The starting design was a 78-residue helical minibinder that sat with its first, second and fourth helices against a mostly helical face of a KH domain-containing protein from a Candidatus Aenigmatarchaeota archaeon. All structures and outcomes described here are unverified predictions from a computational model.

Target sequence: MRVFDKGMLHLISIFELVTGVAPMDCIDEPEKTYFVVDKKKMGAVLANKGKKIKTLENHIRKRVVIFSYQESVEEFLKEAISDTIKLKEAEDKSLKIFVSAHDSKKVKGDGDAIKSFLGRLYNVEDVVFRR

Starting design: MEVEEVFKQFEKEGYAFLESYLRAKSREIVKKAKNKNISKAEIGDRVLEKVKKKYPKYKNEKPLKALVDEYVEILADV

From the first helix, Glu4 hydrogen-bonded to the target's Gly7 backbone and His10, while Phe7 lay against target Leu9, His10 and Ser13. From the second, Glu19 and Arg23 hydrogen-bonded to target Ser13, and Arg23 formed a salt bridge with target Glu16. The fourth set Glu70 among the target's Lys6, His10 and His59, and it laid Tyr71, Ile74 and Leu75 against target Leu17.

The first design carried E19N, and its predicted affinity was a large improvement over the start. Asn19, in the second helix, made the same hydrogen bond to target Ser13 as the glutamate had, so that contact alone did not explain the gain. A shorter, neutral amide may have been more comfortable near the target's acidic Glu16. This became the working design.

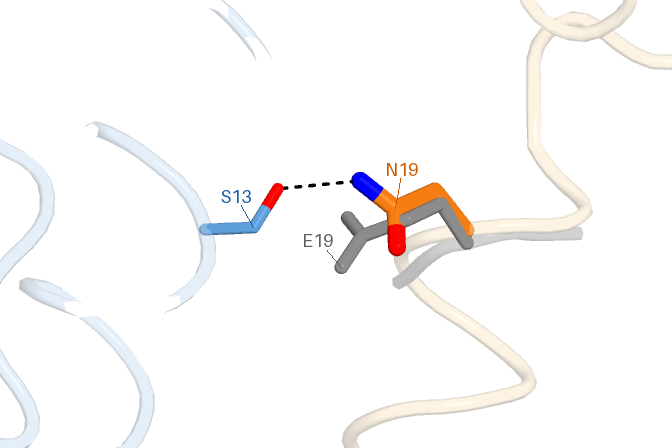
E19N beside target Ser13, with the old side chain in gray, the new one in orange and the target's residues in blue. These views use one predicted model apiece and draw its polar contacts as dashes; the text goes by what most predictions agree on, which may be fewer bonds.

The bottom line on A66V was poorer predicted binding. Neither residue at this fourth-helix position kept steady contact with the target, yet several contacts elsewhere disappeared, including a salt bridge from Arg27 to target Glu16. The branched valine, less suited to a helix than alanine, may have disturbed the binder's own packing. Ala66 stayed.

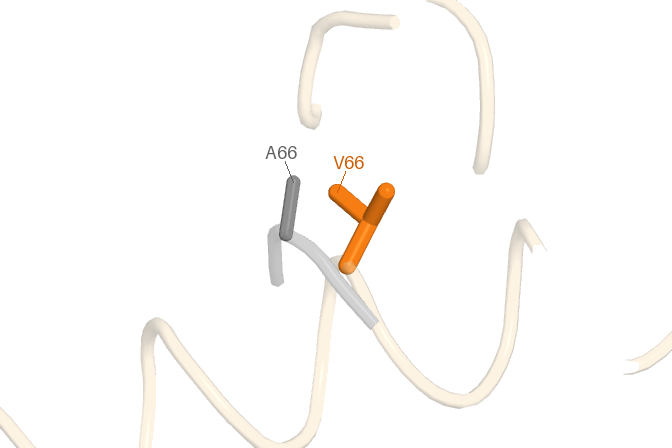
A66V, with no target residue close enough to be drawn.

With D77E, computed affinity was essentially neither gained nor lost. Both acids, at the end of the fourth helix, only grazed target Thr55, so the extra length appeared to offer nothing. Asp77 was retained.

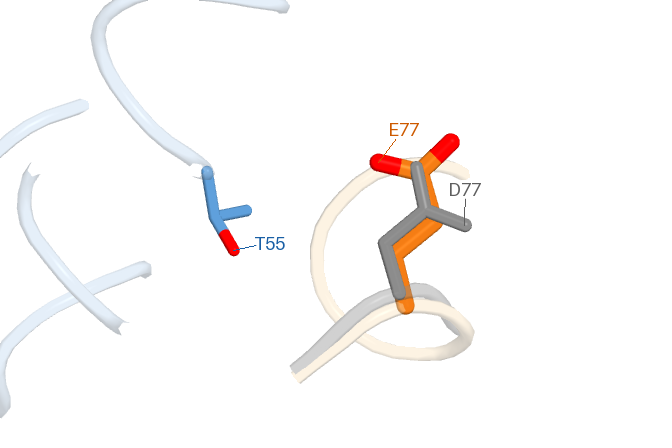
D77E near target Thr55.

Swapping in F7L left a much weaker binder in the model. Leucine still met the target's Leu9 and His10 but no longer reached its Ser13, and nearby Glu4 lost its hydrogen bonds to target Gly7 and His10. The flat ring had probably helped to seat the first helix, and Phe7 was kept.

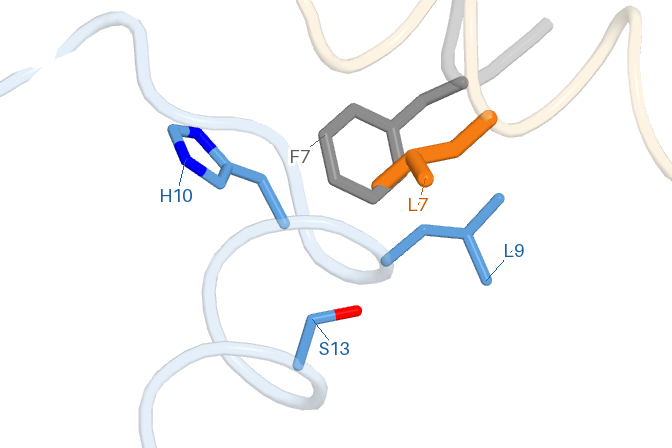
F7L with target Leu9, His10 and Ser13.

In this binder, F10L sharply reduced predicted binding. Neither side chain at this first-helix position touched the target consistently, so direct contacts gave no explanation. The ring may have braced the helix against the rest of the binder. The mutation was dropped.

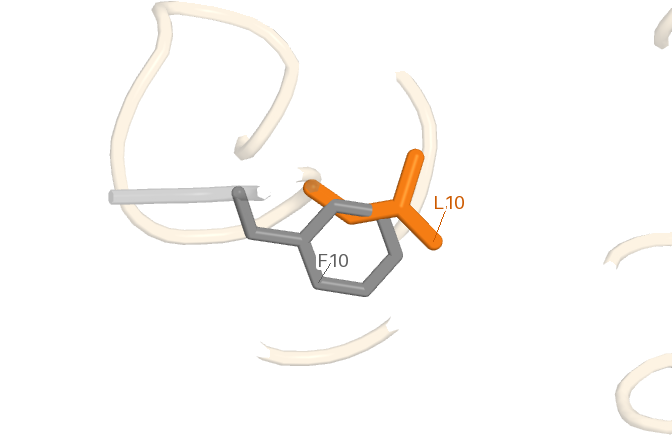
F10L, with no target residue within drawing range.

The predicted affinity of F7W marked a decline from the working design. Like leucine, tryptophan kept the target's Leu9 and His10, missed its Ser13 and cost Glu4 both hydrogen bonds. A larger ring did not stand in for phenylalanine, which suggested that shape mattered as well as aromatic character. Phe7 remained.

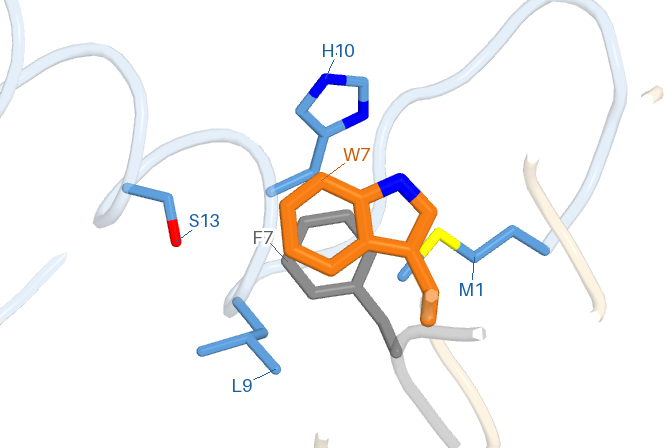
F7W with target Met1, Leu9, His10 and Ser13.

For V68I, the upshot was improved binding in the model. Neither valine nor isoleucine had a lasting contact with the target from this spot in the fourth helix. The added carbon may have filled space within the binder and steadied that helix. The working design now carried E19N+V68I.

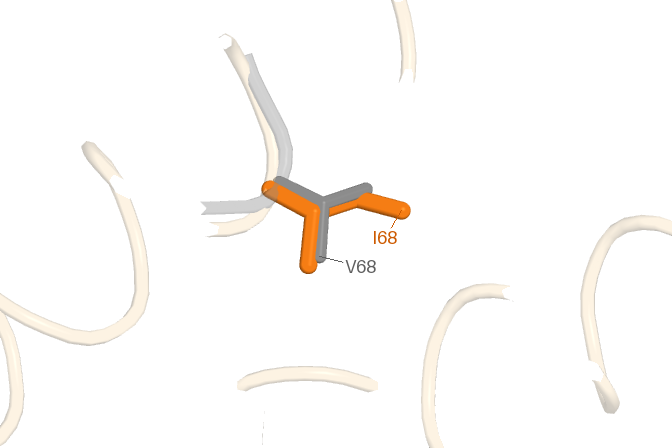
V68I, with no target residue near enough to show.

As a result of L75I, expected affinity stayed about where it was. Either isomer rested on target Leu17 from the fourth helix, so this contact seemed to tolerate a change in branching. Arg27 also picked up contacts with that target leucine, without evident benefit. Leu75 was kept.

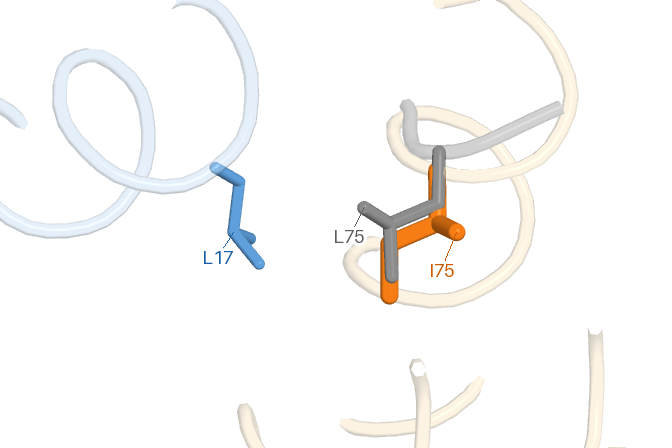
L75I against target Leu17.

Introducing V3D made the binder far weaker by prediction. Val3, near the start of the first helix, had only brushed target His10, and aspartate made no steady contact. The binder shifted on the target, and Glu4 lost its hold on target Lys6, Gly7 and His10. A charge in place of a small hydrophobic group may have unsettled this end of the helix, and Val3 stayed.

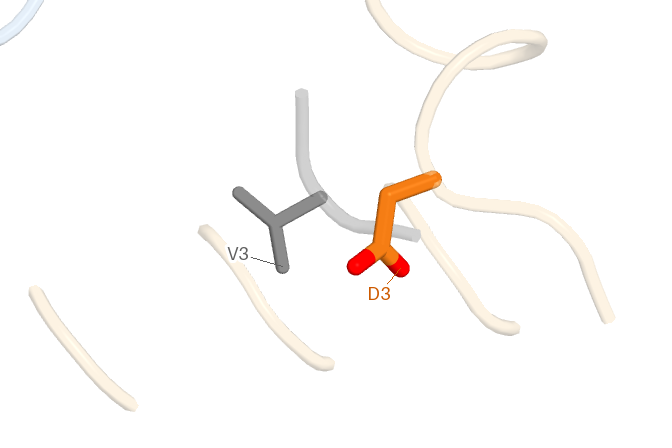
V3D, with the old binder laid onto the new pose and no target residue close enough to be drawn.

F7V greatly reduced modelled binding. In the current working design Phe7 lay against target Leu9 and His10, whereas valine held neither, presumably for lack of reach. The binder's Phe10, which by now touched target Leu9, lost that contact too. The mutation was not kept.

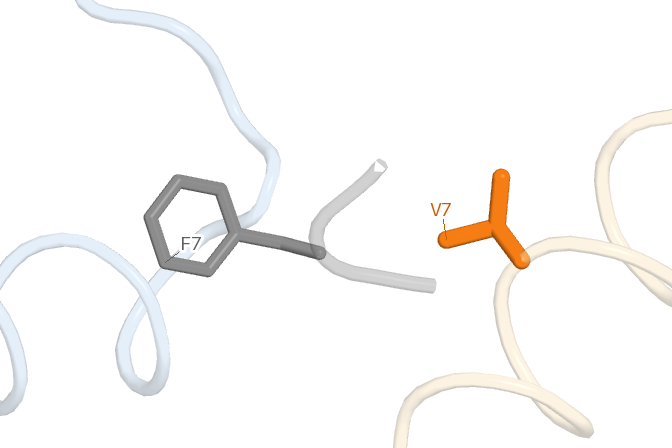
F7V, with the old binder overlaid on the new pose and no target residue in drawing range.

Predicted affinity for I74Y fell far below that of the working design. Ile74 had nestled among the target's Ile14, Leu17 and His59, but with tyrosine the model could not place the binder reliably. The long ring and its hydroxyl were probably a poor fit for this largely hydrophobic spot. Ile74 was retained.

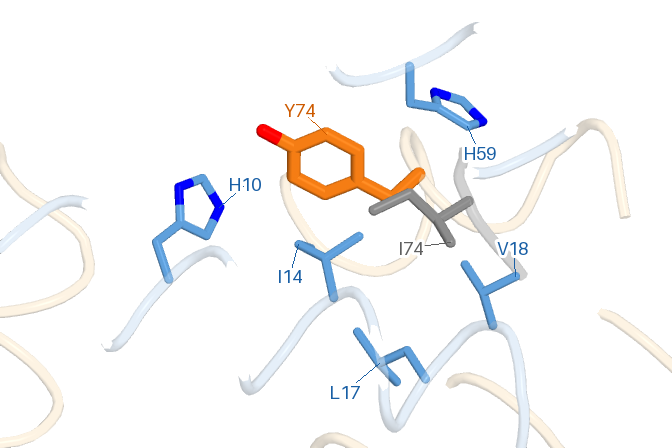
I74Y with target His10, Ile14, Leu17, Val18 and His59.

The verdict on L67Y was much poorer predicted binding. Leu67, in the fourth helix, had by this stage made only glancing contact with target His10, and the tyrosine design had no dependable position on the target. The larger side chain may have crowded the interface or the binder's core. Leu67 stayed.

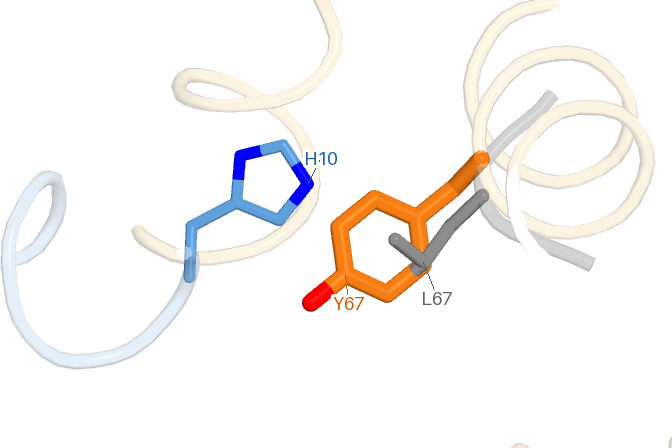
L67Y near target His10.

With E4Y, a great deal of computed affinity was lost. Glu4 had leaned on target Lys6 and hydrogen-bonded to the target's Gly7 backbone and His10. Tyrosine maintained none of this, and the binder moved. A carboxylate, able to accept several hydrogen bonds beside a lysine, seemed better matched to this loop and the helix after it. Glu4 was kept.

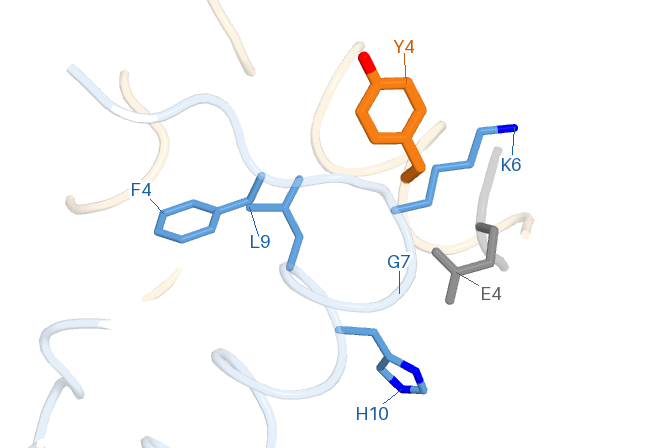
E4Y with target Phe4, Lys6, Gly7, Leu9 and His10.

Putting in F7N gave a far weaker predicted binder. The small, polar asparagine gave up the ring's contacts with target Leu9 and His10, and Glu4 lost its bond to that histidine. As with the other replacements here, the likely cause was failure to reproduce the fit of phenylalanine, which remained in place.

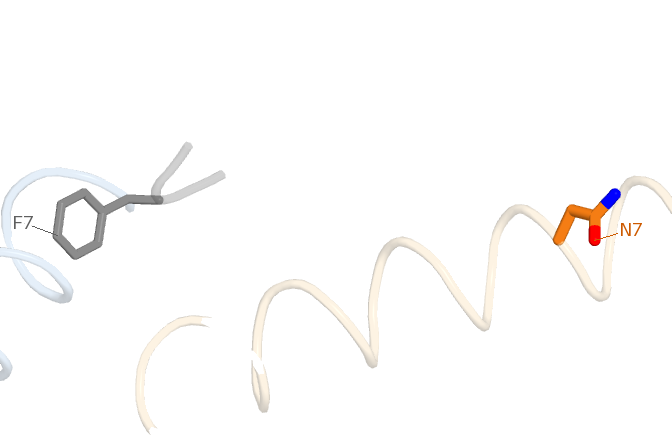
F7N, with the old binder superposed on the new pose and no target residue near enough to show.

I74A cut predicted binding steeply. Alanine kept target His59 but lost the target's Ile14 and Leu17. The binder shifted, bringing Glu70 and Tyr71 onto target Ile14 and pulling Glu4 from its partners. Taken with the tyrosine result, this suggested a site that needed filling by a medium-sized hydrophobic group. Ile74 stayed.

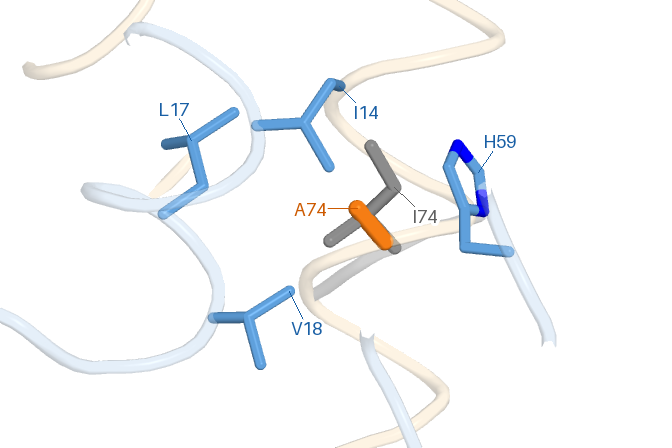
I74A with target Ile14, Leu17, Val18 and His59.

The affinity forecast for Y71L was a large decline from the working design. Tyr71 had stretched from the fourth helix across target Ser13 and Leu17, and with leucine the model found no convincing arrangement of the complex. The broad ring probably covered a surface that leucine could not. The mutation was set aside.

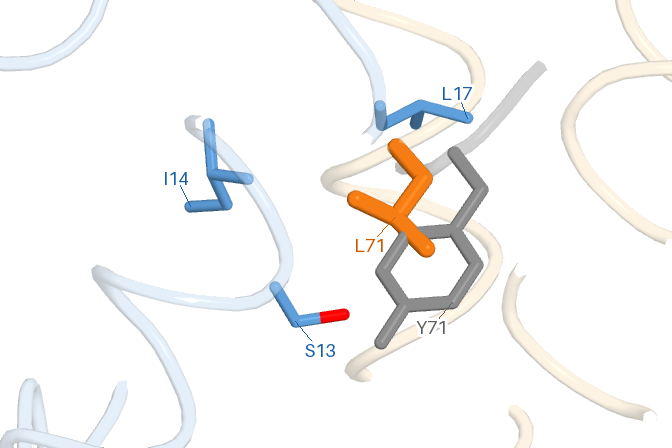
Y71L with target Ser13, Ile14 and Leu17.

E70L came down to poorer binding in the model. Glu70 had both touched and hydrogen-bonded to target His10, while leucine, which cannot form that side-chain bond, made no stable contact. The first helix gained some contacts, including Phe7 with target Ile14, but Glu4 lost target Lys6 and Gly7. The histidine appeared to favor a polar partner here, and Glu70 was retained.

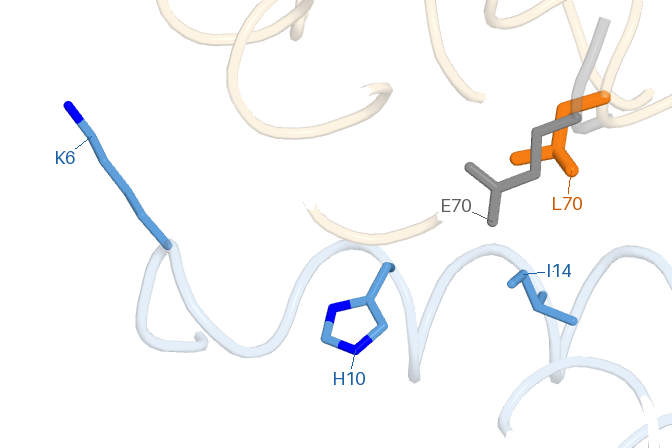
E70L with target Lys6, His10 and Ile14.

The best design overall was E19N+V68I, with a confidently modelled interface and far better predicted binding than the start.

Final design: MEVEEVFKQFEKEGYAFLNSYLRAKSREIVKKAKNKNISKAEIGDRVLEKVKKKYPKYKNEKPLKALIDEYVEILADV

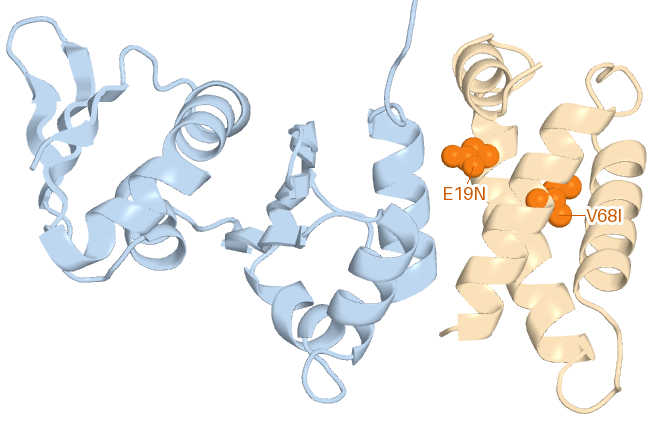
The final complex, with the target in pale blue, the binder in pale orange and the side chains changed from the start as orange spheres.

Against this target, the predictions favored a polar grip on its His10 alongside hydrophobic cover for its Leu9, Ile14 and Leu17. On the binder, that meant glutamates at 4 and 70, phenylalanines at 7 and 10, tyrosine at 71 and isoleucine at 74, with either leucine or isoleucine at 75. Neutral Asn19 was preferred to glutamate opposite target Ser13. Arg23 and Arg27 paired with target Glu16 in the final model, though neither was varied.

Positions with little or no target contact also mattered, and the model favored Val3, Ala66, Leu67 and Ile68. The changes it argued against were a charge at 3, extra bulk at 66 or 67, a much larger or smaller side chain at 74, losing the acids at 4 or 70, and replacing the rings at 7, 10 or 71.